# Refining an antibody Fv against an Aquisalinus DUF768 protein

An arginine projected from a glutamate-rich helix in the middle of the binding site on the target, a DUF768 domain-containing protein from Aquisalinus. The binder was an antibody Fv, with its heavy chain (HC) and light chain (LC) each numbered sequentially rather than by an antibody convention. Every structure and every effect on binding described here came from computation, not experiment.

Target sequence: MSERASNFLADWIGKHVHQVPEGEREQKAEQLTEQCLEDARAQGIHADELNNATQTGLHHYILAELGGIELPPH

Starting design: VH: EVQLVESGGGLVQPGGSLRLSCAASGFTIDDYTMHWVRQAPGKGLEWVASISPSEGSTYYADSVKGRFTISADTSKNTAYLQMNSLRAEDTAVYYCARDLEKHESGGLGYWGQGTLVTVSS VL: DIQMTQSPSSLSASVGDRVTITCRASQSIYSFLAWYQQKPGKAPKLLIYSASKLQSGVPSRFSGSRSGTDFTLTISSLQPEDFATYYCQQDYLDTKLTFGQGTKVEIK

Backbone model:
């Protein structure tokens, strides 16, 4: 897929996406996905390019990132 | 003032070719995505092709892919639509359009007057 | 591909009426939707972009809204010059644009 889209997405996620409680994730994912699409378009990266940079599509990718990786107990 | 002027329409037989031109003024064509949109008589709008400014990538509707080519000549500030293997269903008024803003979602902010292409035996 | 289903296909209304036109996307397109007005023999004219933002020079009686995949163009008080055909268009997939089928608004 597009290397520029993959690089953009990795950087964008790092800057904008933080873990949130489960009850907030769906609404936040919608908001962030739209913002990500707008920011990508401003750099000439199309929605299909950005979606194809993920295996799940952009929305589900961001939704998973909002959940993060839970650390195991000691 | 942004202006788009299409030319090159006319009557052509099935299987024939035509090249449409879209002369742009008031902006540099290389700065904006340019589009061709067509409208068959009495019908709705159908997107045909786009050319992106920064990467020069081209995109086509499935109905024209492989037959039509969109291009741009920055030195003439003009976009083109080369139409080959024309069919009766390609009969339409062809509009040239420009995005409202550079690299932003905003719809097609500027349109030409259209040029008629008639494909008939 | 994203299908845009527009309704009604035509309507008649009197000057001063509130007119509502609906467009439904076949999948989420967020707010990446535009509305156009086209009068006979003329090119389309952009009215609304990003679902709800009014283009410069467009009268304030025009407005757009979104609820999920349903989009609405509203004319709060229909004027004689609003007789036209209206189209919605998604630009979420800006490499494969699609238009609604159009809504013809007739006065009287």

## Step 1. HC Y59F

HC Y59, in CDR-H2, lay against target H46 and hydrogen-bonded to it. The Y59F variant brought neither gain nor loss in predicted binding, so the starting design remained the current lead. Phenylalanine still rested on H46, suggesting that the hydroxyl was dispensable while the ring remained.

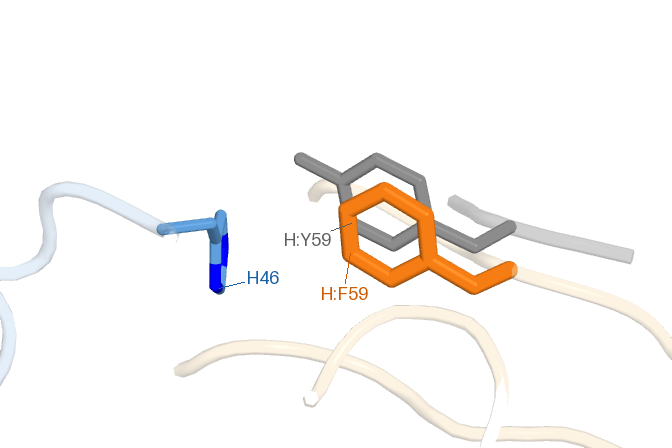
HC Y59F beside target H46, with the old side chain gray, the new one orange and target residues blue. Each close-up shows one of several predicted models, with close polar atoms joined by dashes; only those that persist from model to model count as bonds in the text.

## Step 2. LC Y92T

LC Y92, in CDR-L3, touched target L37 and A47 and hydrogen-bonded to N51, while its backbone bonded to R41. The Y92T change badly hurt predicted binding and was discarded. No reliable pose emerged. Short, polar threonine probably could not cover the nonpolar patch formed by L37 and A47.

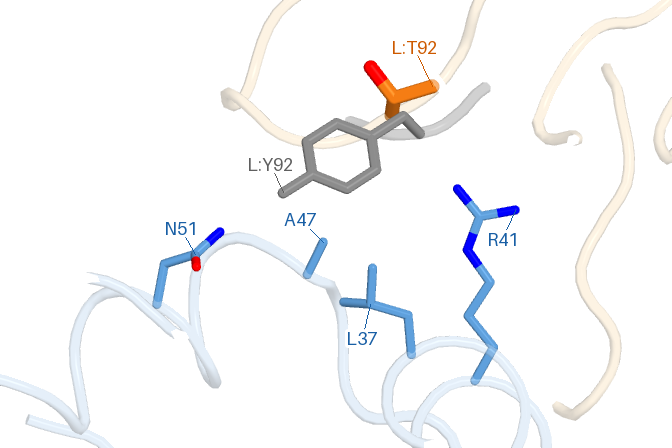
LC Y92T with target L37, R41, A47 and N51.

## Step 3. LC Y92K

Lysine replaced the same tyrosine, which bridged target L37, A47 and N51. Y92K pushed predicted binding sharply downward, and the current lead stood. The complex could not be modelled with confidence, but a positive charge plausibly suited neither the nonpolar patch nor nearby target R41.

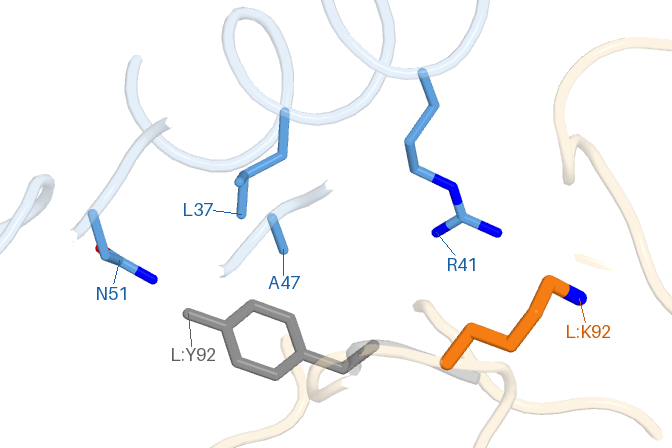
LC Y92K with target L37, R41, A47 and N51.

## Step 4. LC S31D

LC S31, in CDR-L1, hydrogen-bonded to target E34 through both backbone and side chain. With S31D, the binder's modelled hold on the target loosened, and serine was retained. Aspartate pressed against E34 without those bonds, and HC Y59 no longer lay against target H46. Repulsion between the neighbouring carboxylates was the likely cost.

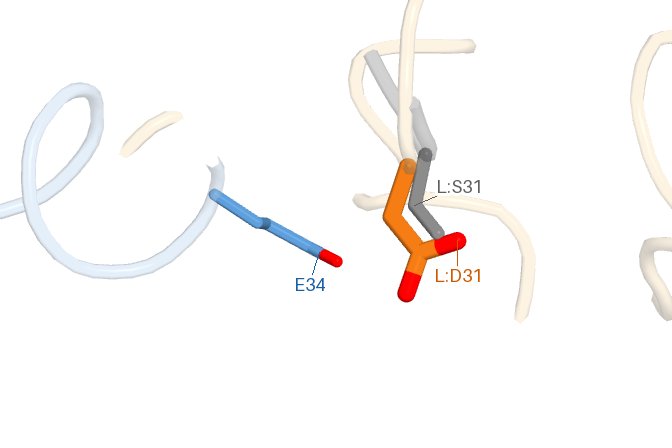
LC S31D beside target E34.

## Step 5. HC H103Y

HC H103, in CDR-H3, rested on target A42. The binder bearing H103Y was predicted to engage the target about as tightly as the current lead, which stayed in place. Tyrosine also met A42, and its larger ring apparently found nothing more to grip.

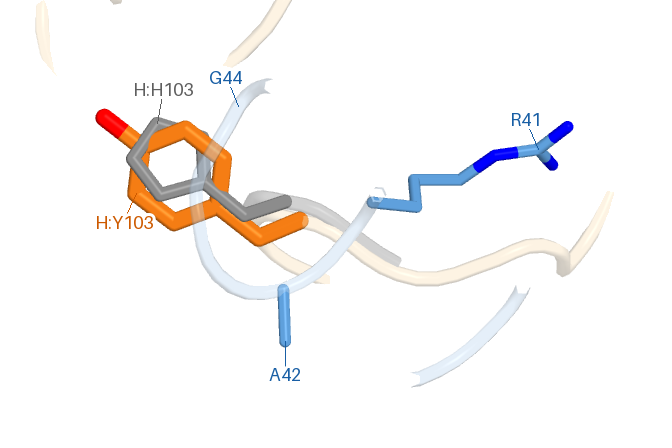
HC H103Y with target R41, A42 and G44.

## Step 6. HC Y59L

Leucine replaced HC Y59, whose ring and hydroxyl engaged target H46. The Y59L variant was computed to bind worse and was dropped. Leucine made no lasting contact with the target. Since phenylalanine had been tolerated, the reach and flat face of an aromatic ring seemed to matter here.

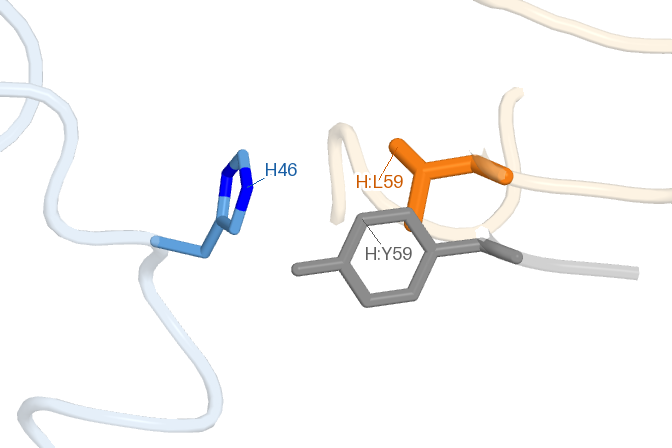
HC Y59L beside target H46.

## Step 7. HC S105F

HC S105, in CDR-H3, hydrogen-bonded to target E38 and touched R41. The S105F change helped predicted binding, and this variant became the current lead.

Phenylalanine spread across target L37, E38 and R41. The serine's hydrogen bond disappeared, as did the contact of LC F32 with R41 and the salt bridge from LC D91 to R41. Glutamate and arginine carry their charges on hydrocarbon stems, and covering those stems along with L37 probably outweighed the losses.

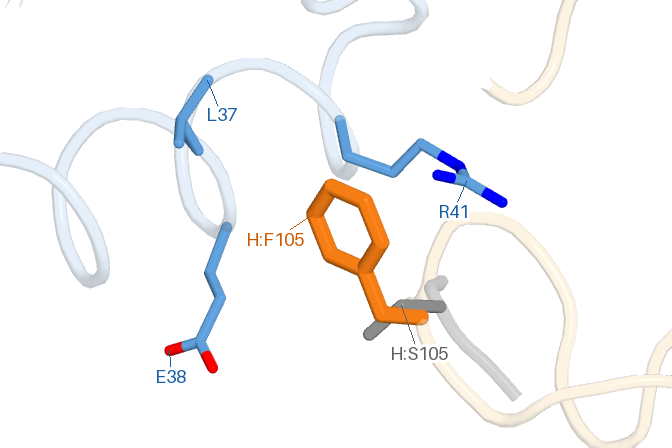
HC S105F with target L37, E38 and R41.

## Step 8. LC Y92F

In the new lead, LC Y92 still touched target L37 and A47 and hydrogen-bonded to N51. Y92F moved predicted binding downward and was not kept. The ring stayed on L37 and A47, and HC H103 gained contact with target G44, but the N51 bond was gone. An aromatic ring here seemed to need that polar anchor.

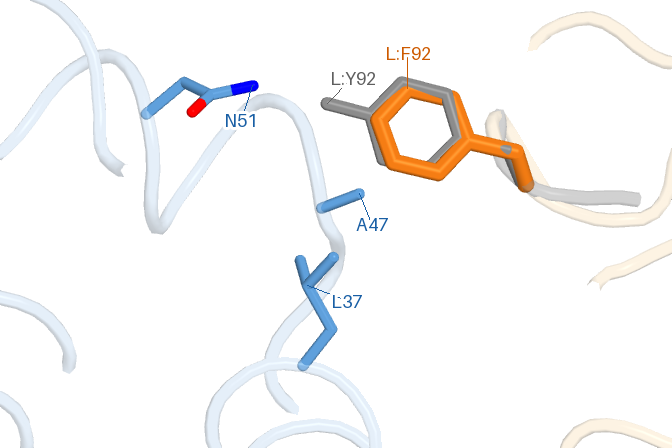
LC Y92F with target L37, A47 and N51.

## Step 9. LC S31Y

Tyrosine replaced LC S31, the hydrogen-bond partner of target E34. With S31Y, the binder's predicted hold loosened greatly, and the change was rejected. Tyrosine lay across target E34 and E38 and hydrogen-bonded to E38, while LC F32 lost its contact with E34. The bulky ring may have disturbed a close fit around E34 that small, neutral serine allowed.

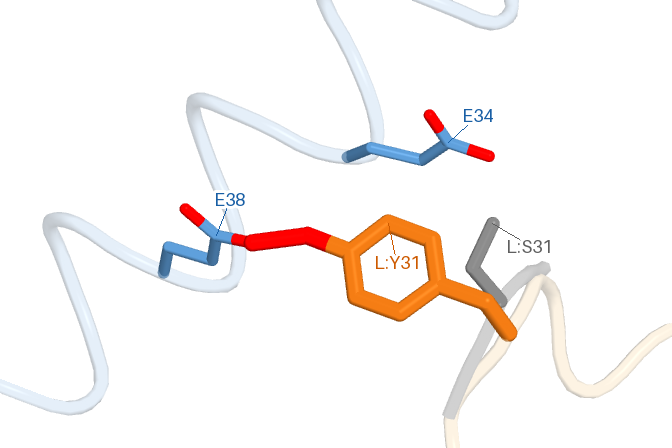
LC S31Y with target E34 and E38.

## Step 10. LC Y92R

Arginine took the place of LC Y92, which contacted target L37, A47 and N51. The binder bearing Y92R was expected to engage the target far less tightly than the current lead and was set aside. Its pose was uncertain. As with lysine, the likely problem was a positive charge beside nonpolar surface and target R41.

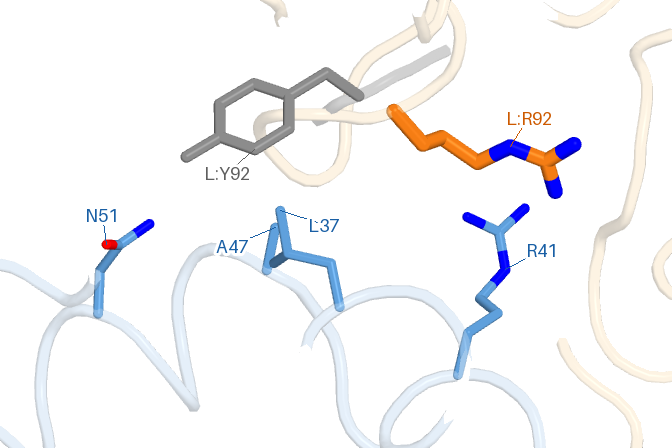
LC Y92R, laid onto the earlier design's pose, with target L37, R41, A47 and N51.

## Step 11. LC Y92T

Threonine again replaced the tyrosine facing target L37, A47 and N51, this time with HC F105 present. The Y92T variant was predicted to bind far worse and was dropped. Once more there was no trustworthy pose, and HC F105 evidently could not compensate for the missing tyrosine.

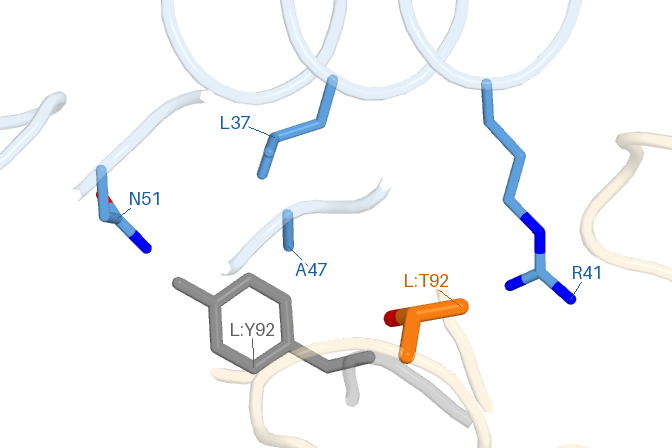
LC Y92T with target L37, R41, A47 and N51.

## Step 12. LC Y92L

Leucine at LC 92 removed both the ring that touched target L37 and A47 and the hydroxyl that bonded to N51. The Y92L change helped predicted binding and joined HC S105F in the current lead.

Leucine nestled against L37 and A47 without bonding to N51. Phenylalanine had touched the same residues and fared worse, so the contacts alone did not explain the gain. Perhaps a branched aliphatic side chain fitted the patch better than a ring, whose imperfect fit tyrosine had partly offset with its hydrogen bond.

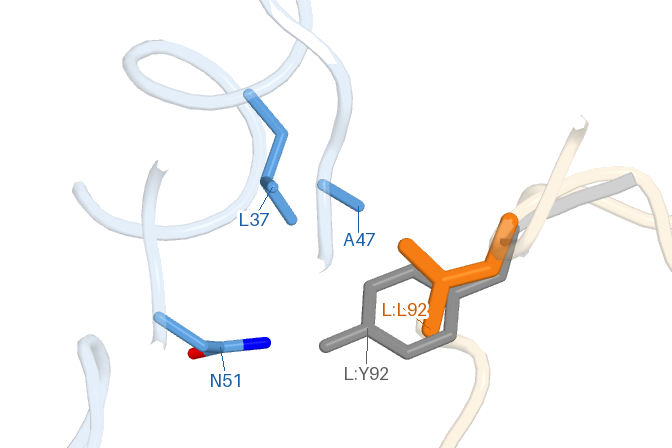
LC Y92L with target L37, A47 and N51.

## Step 13. HC E55D

HC E55, in CDR-H2, formed a salt bridge with target R4. E55D pushed predicted binding neither up nor down, and glutamate was retained. The shorter aspartate had no stable partner on the target. The salt bridge therefore appeared to contribute little, as is common for ion pairs exposed to water.

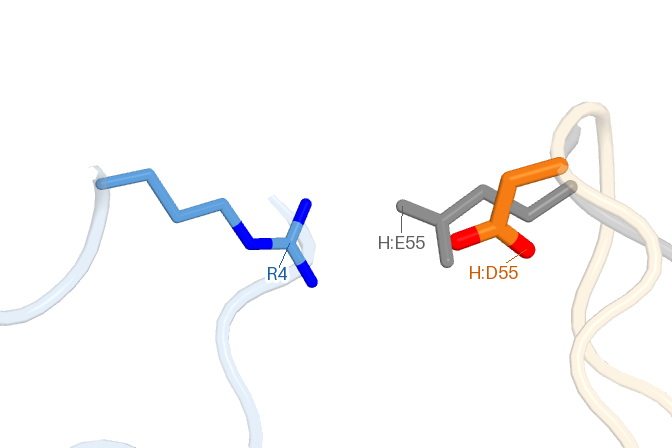
HC E55D beside target R4.

## Step 14. LC Y30I

LC Y30, in CDR-L1, lay along the target helix over E30, T33, E34 and L37. With Y30I, the binder's computed hold weakened markedly, and the current lead stood. Isoleucine reached only T33 and E34, and the salt bridge between HC E55 and target R4 also vanished. That bridge had seemed expendable in step 13, so reduced coverage of the helix was the likelier cause.

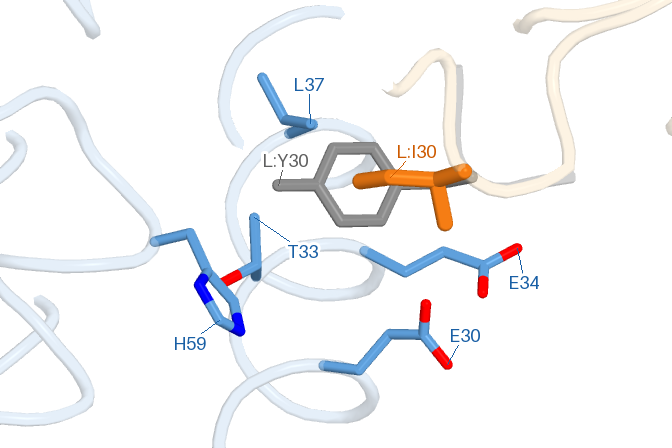
LC Y30I with target E30, T33, E34, L37 and H59.

## Step 15. HC H103G

HC H103 now touched target A42 and also shared a backbone-to-backbone hydrogen bond with it. The binder bearing H103G was predicted to engage the target about as tightly as the current lead, so histidine stayed. Glycine kept the backbone bond but lost the side-chain contact, and LC D91 gained a backbone hydrogen bond to target R41. Together with step 5, this suggested that the side chain mattered little.

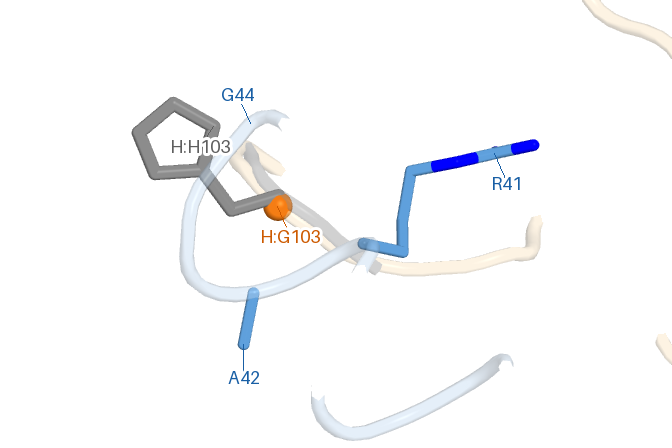
HC H103G with target R41, A42 and G44.

## The best design and what the target favored

The best design carried HC S105F and LC Y92L. It had a confidently modelled interface and was predicted to bind far better than the starting design.

Final design: VH: EVQLVESGGGLVQPGGSLRLSCAASGFTIDDYTMHWVRQAPGKGLEWVASISPSEGSTYYADSVKGRFTISADTSKNTAYLQMNSLRAEDTAVYYCARDLEKHEFGGLGYWGQGTLVTVSS VL: DIQMTQSPSSLSASVGDRVTITCRASQSIYSFLAWYQQKPGKAPKLLIYSASKLQSGVPSRFSGSRSGTDFTLTISSLQPEDFATYYCQQDLLDTKLTFGQGTKVEIK

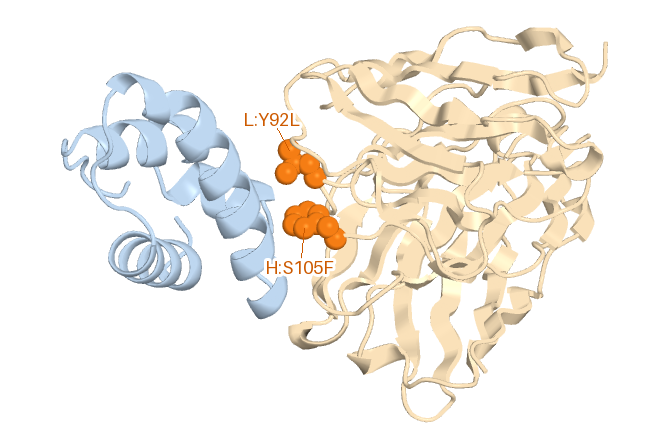
The whole final complex, with the target pale blue, the binder pale orange and the changed side chains, HC F105 and LC L92, as orange spheres.

The predictions favored broad nonpolar coverage of the helical surface around target L37. That meant phenylalanine at HC 105 across L37, E38 and R41, leucine at LC 92 against L37 and A47, and tyrosine at LC 30 along the helix. They also favored small, neutral serine at LC 31 beside target E34 and an aromatic ring at HC 59 beside target H46. HC 55 and HC 103 tolerated the changes tried.

Other residues formed part of the final interface but were never varied. LC F32 lay on the same helix, LC D94 and framework LC R66 formed salt bridges with target R41 and E30 respectively, and LC T95 met target H46 and D48.

The predictions disfavored positive or short polar side chains at LC 92 and, less strongly, phenylalanine there. They also argued against negative charge or bulk at LC 31, and against exchanging the rings at LC 30 and HC 59 for smaller aliphatic side chains.